Designing a minibinder against ParE from Actinomyces ruminicola

The target was the plasmid stabilization system protein ParE from Actinomyces ruminicola, or possibly one domain of it. Its site lay mainly along two helices, where hydrophobic side chains were bordered by charged ones. All structures and changes in binding described here were computed, and none was measured.

Target sequence: MYQVVVLQSVRKTMSAINAQLINELNAPEAADRLTEAIIRTVDSLSTMPYRHPVYRPSRSLRHEYRYARARSHLVFYRIDQAEQVVTVTHIVHSSRDLDSHLD

Starting binder sequence: DQLELLRRVAAEFRPILVAGRARDLKGLTPEIGERVLAAAVAAVERELRARPGKPPLTEEGVAAMLTYHFLLTFVREREARQ

Computed backbone of the complex, before any changes:
């Protein structure tokens, strides 16, 4: 099993997405469903993290990223096999320019 | 002191996480919420103690960390009861 580490910036992003759905869009049930989906996806990365596709960028990135979908969002992560650690680095809405949000 | 900040944030967020806002989280009761909150605070405390040399977190940062651990703990405990 891999240890899953979630960057603090990702935890802040989750909080911001949740706040937007609740406060700006008046969609508290959608906020709960999305947040729960993200948590389940992140937690699932402790097992078989190589099962998800490698992101193929249009520009050179410093790291190889993999991603898993949680509803309308993509959870990006890196695998450190030597340390047995998965690091969750980004959560991005699937409609956004992904290259500009990574690295 | 980051541990004192955690105590203040936990007290501020307790009504929201445990009793305040209605949430679409099947199985969340006040009793479960209090236990999950206590576990989440302990998890944040362990993380703060394991971060020597890192910059101190803001109140917003501690709140995000606490909320994440609360939800993760809740989801894991619910799945374990299945």
């Amino acid at each position: 099993m891999y240890q899953v580490v979630v960057l603090q910036s990702v935890r802040k992003t989750m909080s911001a997405i949740n706040a937007q759905l609740i406060n700006e869009l008046n969609a508290p049930e959608a906020a709960d469903r999305l947040t729960e989906a993200i948590i389940r996806t992140v937690d699932s990365l402790s097992t078989m993290p190589y099962r998800h596709p490698v992101y193929r960028p249009s520009r050179s990135l410093r790291h190889e990223y993999r991603y898993a979908r949680a509803r309308s969002h993509l959870v990006f992560y890196r695998i450190d096999q030597a340390e047995q650690v998965v690091t969750v680095t980004h959560i991005v809405h699937s409609s956004r320019d992904l290259d500009s949000h990574l690295d | 002191d980051q541990l004192e900040l955690l105590r203040r944030v936990a007290a501020e967020f307790r009504p929201i996480l445990v009793a305040g806002r209605a949430r679409d989280l099947k199985g969340l009761t006040p009793e479960i919420g209090e236990r999950v909150l206590a576990a989440a605070v302990a998890a944040v405390e362990r993380e703060l103690r394991a971060r020597p040399g890192k910059p101190p977190l803001t109140e917003e940062g501690v709140a995000a960390m606490l909320t994440y651990h609360f939800l993760l703990t809740f989801v894991r405990e619910r799945e374990a009861r299945q």

The 82-residue binder met the target chiefly through its third helix, with further contacts from the first and second. Each variant was made from the working design, the best so far, and compared with it.

The first variant carried D24F, in the binder's first helix, where Asp24 only grazed the target's Asp32, Arg33 and Glu36. It ranked better and became the working design. Phe24 packed against the target's Ile22, Pro28, Ala31 and Asp32. The replacement probably helped by removing a negative charge near acidic residues and covering a largely nonpolar patch.

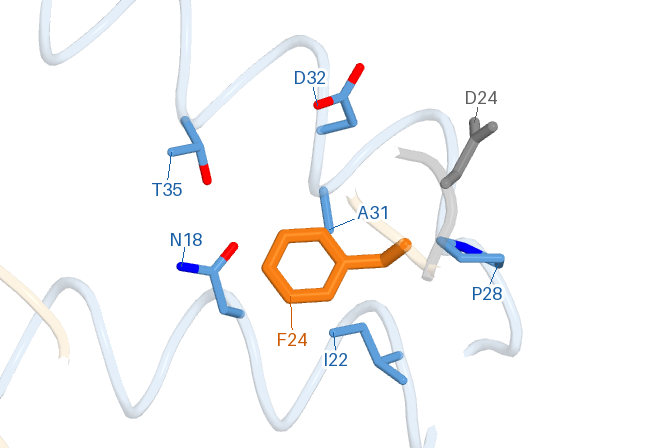
D24F, with the old side chain (gray) laid onto the new pose, the new one in orange and target residues, including Ile22, Pro28, Ala31 and Asp32, in blue. Each close-up shows one of several predicted models, with close polar atoms joined by dashes; only those that persist from model to model count as bonds in the text.

In the binder's second helix, E47T replaced a glutamate that formed a salt bridge with the target's Arg11. This variant was predicted to bind worse. Thr47 made no lasting contact with the target, presumably being too short to reach the arginine and lacking the charge to attract it.

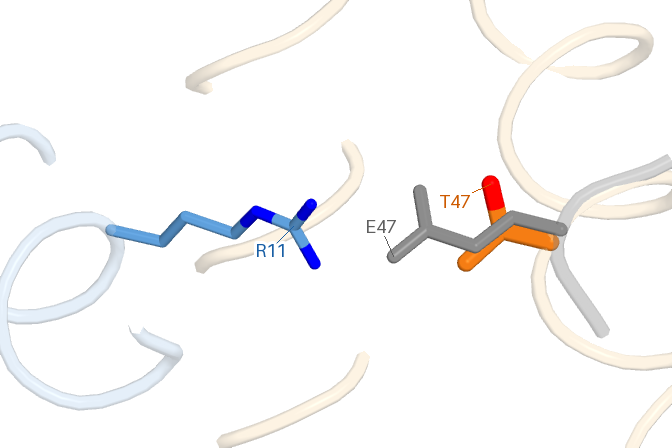
E47T beside the target's Arg11.

Y68H changed a tyrosine in the binder's third helix that lay against the target's Val6, Arg11 and Met14. The modelled interface deteriorated. His68 kept only the contact with Arg11, and the binder's Phe24 lost some packing too. A smaller, more polar ring apparently covered the valine and methionine poorly.

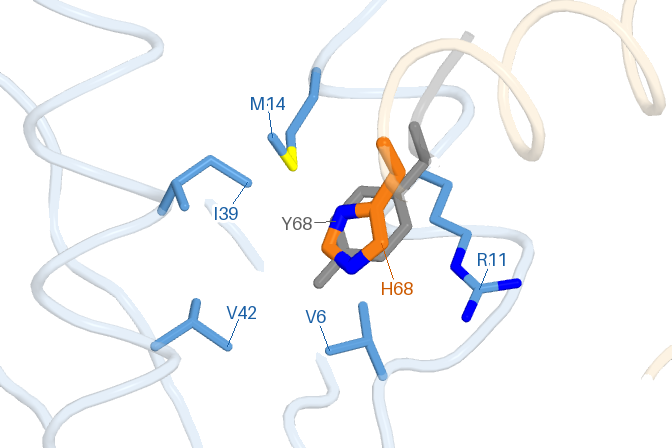
Y68H with the target's Val6, Arg11, Met14, Ile39 and Val42.

The next variant combined F24H, L71Q, L72Y and R78Y. Phe24 lay on the patch around the target's Ile22, while in the third helix Leu71 touched the target's Thr35, Leu72 brushed Ile39 and Asp43, and Arg78 paired with Asp32 and Glu36. The ranking was essentially unchanged, and the working design stayed. His24 retained Ile22 and Pro28, Gln71 still touched Thr35, and Tyr72 packed on Ile39 and hydrogen-bonded to Asp43, but Tyr78 had no steady partner. Gains and losses may have cancelled.

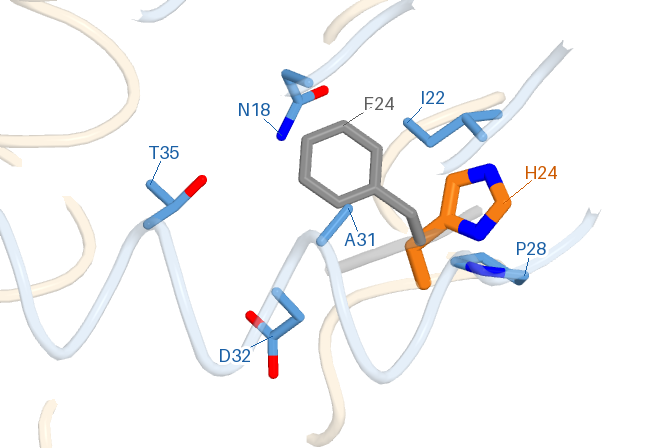
F24H with the target's Ile22, Pro28, Ala31 and Asp32.

R76E reversed the charge of a third-helix arginine that formed a salt bridge with the target's Asp43. The variant was much less likely to bind, by the model, and could not be placed reliably on the target. A plausible explanation is that repulsion between two carboxylates had replaced an attraction.

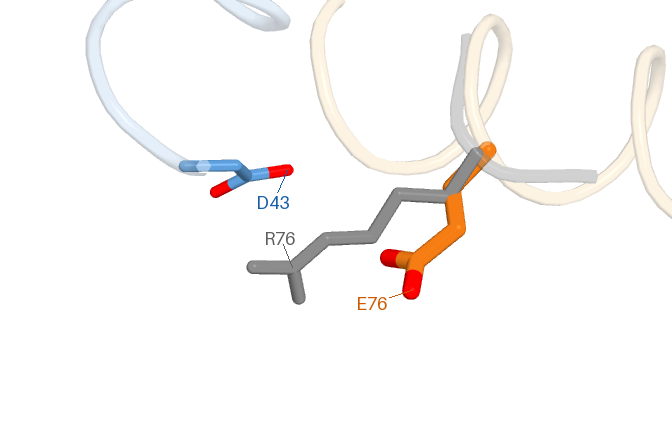
R76E laid onto the earlier pose, near the target's Asp43.

With Y68K, lysine replaced the binder tyrosine resting on the target's Val6, Arg11 and Met14. This variant ranked far worse, and no dependable complex emerged. Lysine lacks a broad face for packing, and its positive charge would probably have been unwelcome beside Arg11.

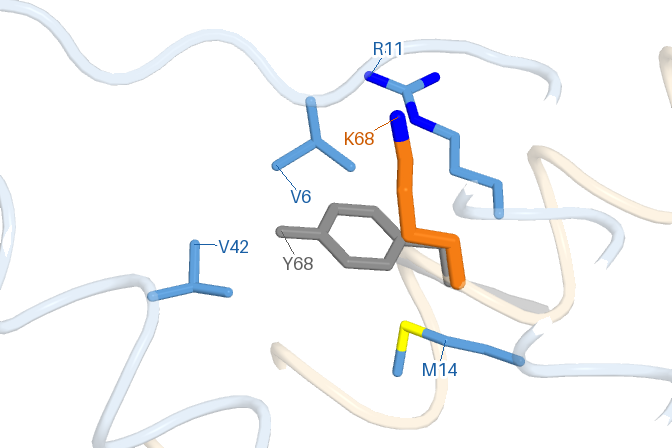
Y68K laid onto the earlier pose, with the target's Val6, Arg11, Met14 and Val42.

L71E put an acid in place of the binder leucine touching the target's Thr35. Predicted binding stayed about the same, and the replacement was not kept. Glu71 still packed on Thr35, as glutamine had. The position may have been exposed enough for a side chain's carbons to make the contact while a polar tip remained in water.

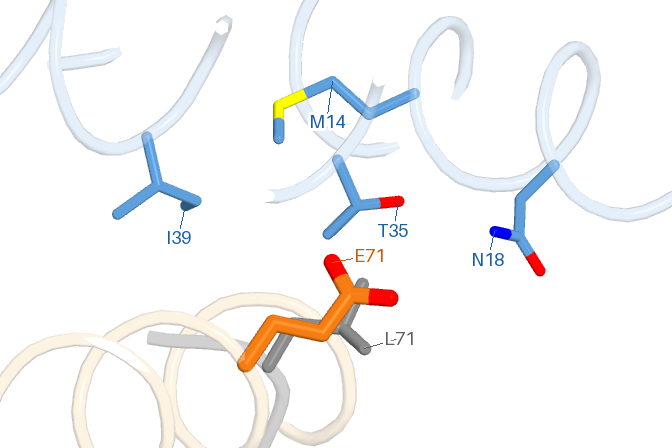
L71E with the target's Met14, Asn18, Thr35 and Ile39.

Y68S exchanged the binder's ring on the target's Val6, Arg11 and Met14 for a small hydroxyl-bearing side chain. The result was expected to be a far weaker binder, with no trustworthy pose. Since serine adds no charge, the loss of bulk and nonpolar surface seemed enough to undermine this position.

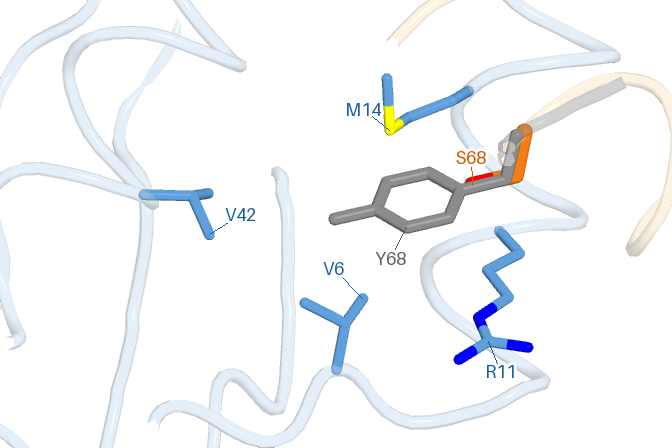
Y68S laid onto the earlier pose, with the target's Val6, Arg11, Met14 and Val42.

L72M altered the binder leucine that lightly touched the target's Ile39 and Asp43. The variant ranked about level with the working design, which was retained. Met72 packed on Ile39, but the binder's Phe24 and Ala64 lost some contacts, possibly offsetting any benefit.

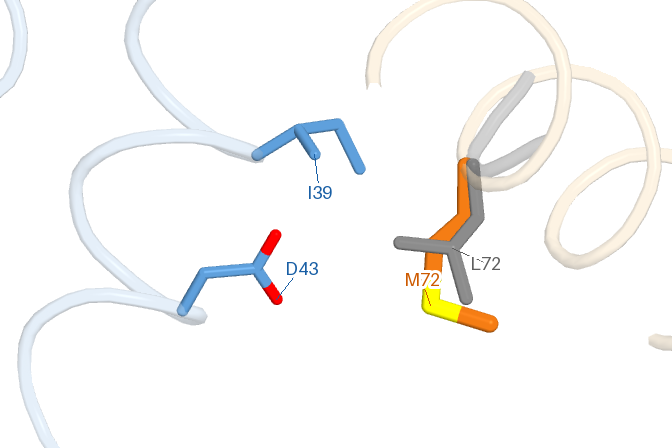
L72M with the target's Ile39 and Asp43.

In R76L, leucine replaced the binder arginine paired with the target's Asp43. The variant was predicted to bind much worse, and its placement was uncertain. Leucine suits a helix and would not repel aspartate, so this result, together with R76E, suggested that the salt bridge itself mattered.

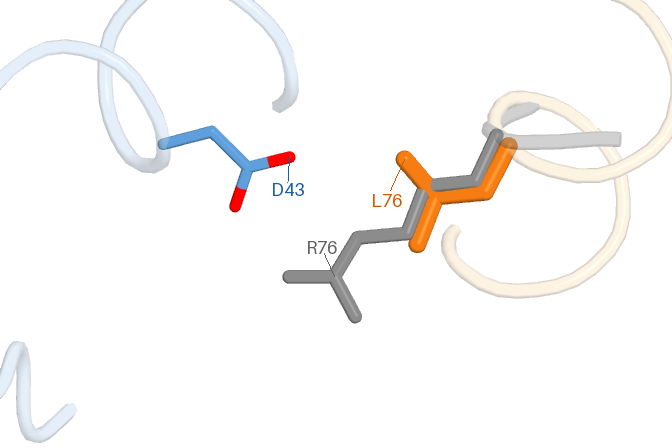
R76L laid onto the earlier pose, near the target's Asp43.

K26N changed a lysine in the loop after the binder's first helix, where it made only glancing contact with the target's Asp32. It ranked worse. Asn26 remained just as marginal, while the binder's Phe24 lost its packing on the target's Ala31 and Asp32. Losing a positive charge near the aspartate, or a shift in the loop, may have been responsible, though the contacts did not settle it.

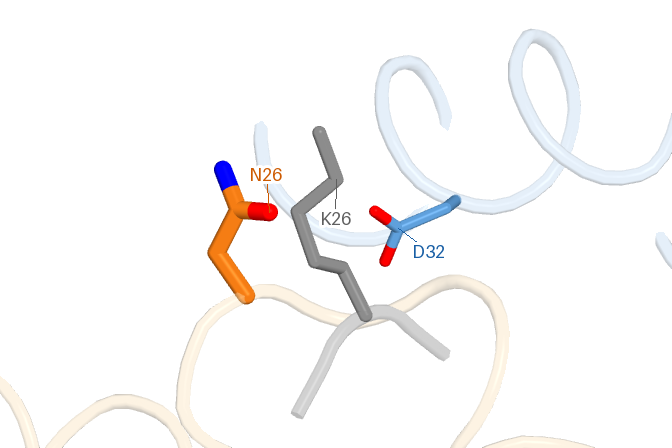
K26N beside the target's Asp32.

A64L, L71P, R78Y and E79R came together in the binder's third helix. Ala64 had nestled against the target's Arg11 and Lys12, Leu71 had touched Thr35, Arg78 had paired with Asp32 and Glu36, and Glu79 had paired with Arg40 while lying near Glu36. The modelled interface deteriorated sharply, leaving no credible pose. Proline could have disrupted the helix, or leucine crowded the alanine's space, but no single replacement could be blamed.

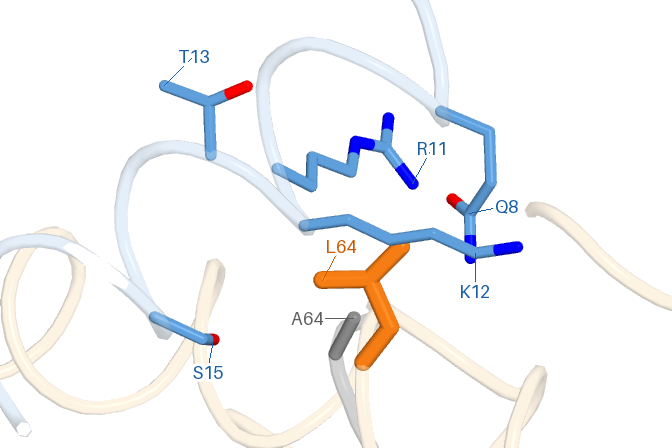
A64L laid onto the earlier pose, with target residues including Gln8, Arg11, Lys12 and Ser15.

Another variant joined F24V, E47Q, Y68D and E79Y. The old binder residues had contacted, respectively, the target's Ile22 patch, Arg11, the surface around Val6 and Met14, and Arg40. It ranked far worse and yielded no reliable complex. Losing the ring at position 68 was a likely contributor, given the earlier single replacements, but a smaller side chain at 24 and the loss of both glutamates could also have mattered.

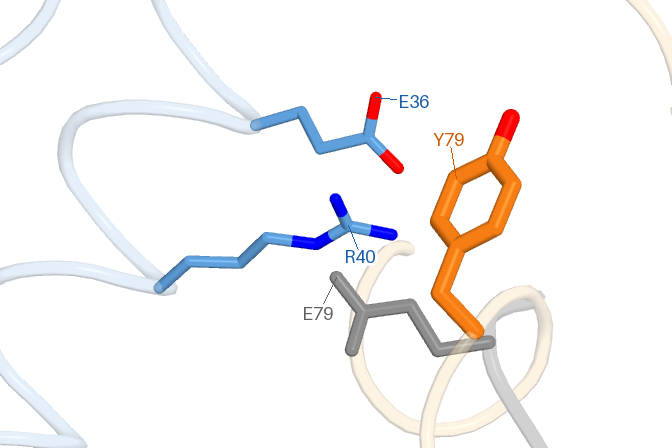
E79Y laid onto the earlier pose, with the target's Glu36 and Arg40.

R21Q lay in the binder's first helix. Arg21 had touched the target's Ile22 and Asp32 in the starting design, but had no steady contact in the working design. The variant was expected to be a much stronger binder and was carried forward. Gln21 hydrogen-bonded to the target's Asn18 and packed on Asn18 and Ile22. Nearby, the binder's Arg23 gained a hydrogen bond to the backbone of Ile22 and packing on the target's Leu25, while Phe24 reached the target's Leu21. The shorter, neutral amide seemed to let this whole stretch settle against the target.

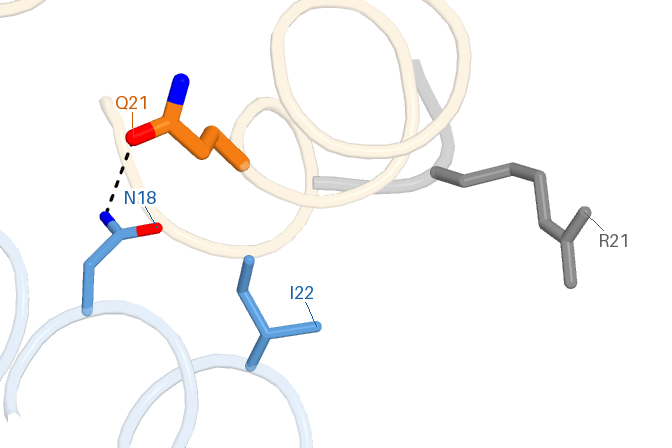
R21Q, with the old binder laid onto the new pose, beside the target's Asn18 and Ile22.

F13Q, G61D, Y68W and L72Q were then made together. Phe13, in the binder's first helix, had no persistent target contact. In the third helix, Gly61 made a backbone hydrogen bond to the target's Gln8, Tyr68 lay on Val6, Arg11 and Met14, and Leu72 now packed on Asp43. The modelled interface improved, and this became the working design. Gln13 stayed out of contact, while Asp61 kept the backbone bond and added packing on Gln8 and a salt bridge with the target's Lys12. Trp68 extended the tyrosine's contacts to the target's Ile39 and Val42, and Gln72 packed on Ile39 and hydrogen-bonded to Asp43. Broader packing and new polar pairings were both plausible causes, but their shares could not be separated.

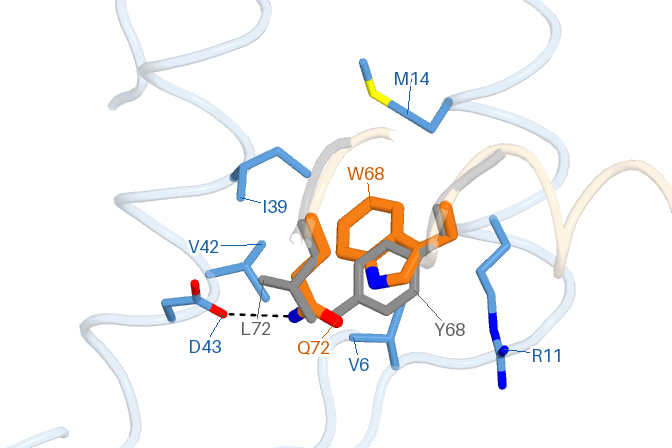
Y68W and L72Q with the target's Val6, Arg11, Met14, Ile39, Val42 and Asp43.

D61N removed the charge from the binder aspartate that contacted the target's Gln8 and Lys12. Predicted binding hardly changed, so aspartate stayed. Asn61 preserved the backbone bond to Gln8 and hydrogen-bonded to Lys12, suggesting that a neutral polar partner served about as well as a charged one.

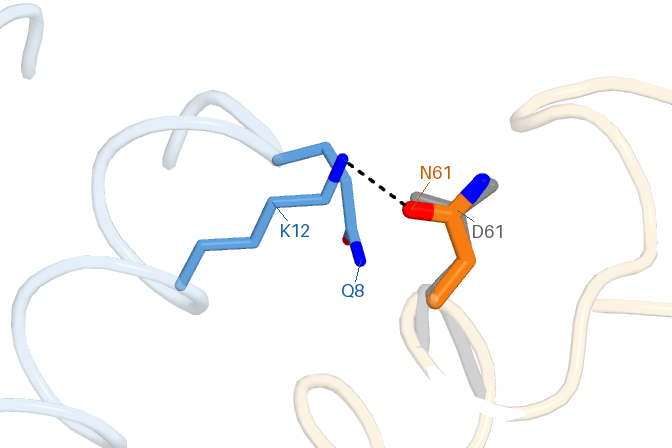
D61N with the target's Gln8 and Lys12.

E79R, now on its own, reversed the charge of the binder glutamate paired with the target's Arg40. The variant was about as likely to bind, by the model, and was not adopted. Arg79 still packed against Arg40 despite their like charges. Unlike the pair at position 76, this salt bridge seemed dispensable, perhaps because side chains near the helix end could turn toward water.

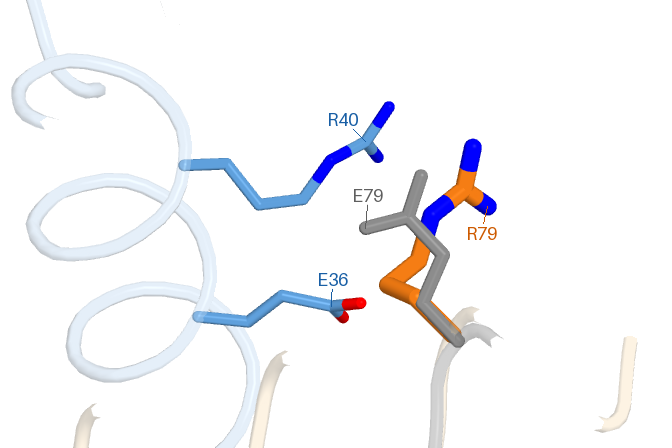
E79R with the target's Glu36 and Arg40.

K26R replaced the binder's loop lysine, which by now made a backbone hydrogen bond to the target's Asp32. The ranking held steady, and lysine remained. Arg26 kept both that bond and the positive charge, which probably explained why so little changed.

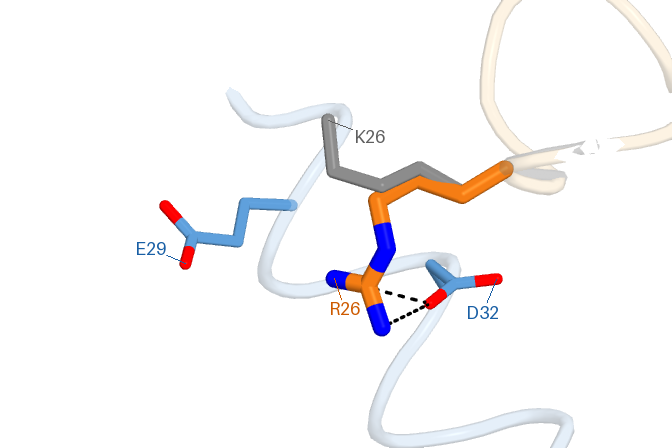
K26R with the target's Glu29 and Asp32.

The best design overall carried D24F, R21Q, F13Q, G61D, Y68W and L72Q. It ranked far better than the starting binder, and its interface was predicted with confidence.

Final binder sequence: DQLELLRRVAAEQRPILVAGQARFLKGLTPEIGERVLAAAVAAVERELRARPGKPPLTEEDVAAMLTWHFLQTFVREREARQ

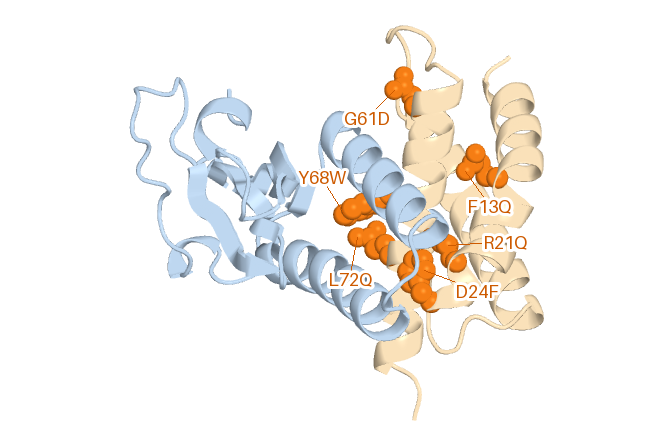
The whole final complex, with the target in pale blue, the binder in pale orange and side chains that differ from the start as orange spheres.

The predictions favored a large aromatic side chain, tyrosine or tryptophan, at binder position 68, over the target's Val6, Arg11 and Met14. They also favored Arg76 opposite the target's Asp43 and Glu47 opposite its Arg11. In the first helix, they preferred glutamine at 21, beside the target's Asn18, and phenylalanine over aspartate at 24, on the target's Ile22, Pro28 and Ala31. A positive side chain appeared to suit loop position 26. Binder positions 61, 71, 72 and 79 allowed more freedom, with polar residues at 61 and 72 finding partners in the target's Lys12 and Asp43.

By these predictions, the main things to avoid were a smaller or charged residue at 68 and the loss of the charge at 76 or 47. Proline within the third helix and extra bulk at 64 also warranted caution, although they were tried only in combination.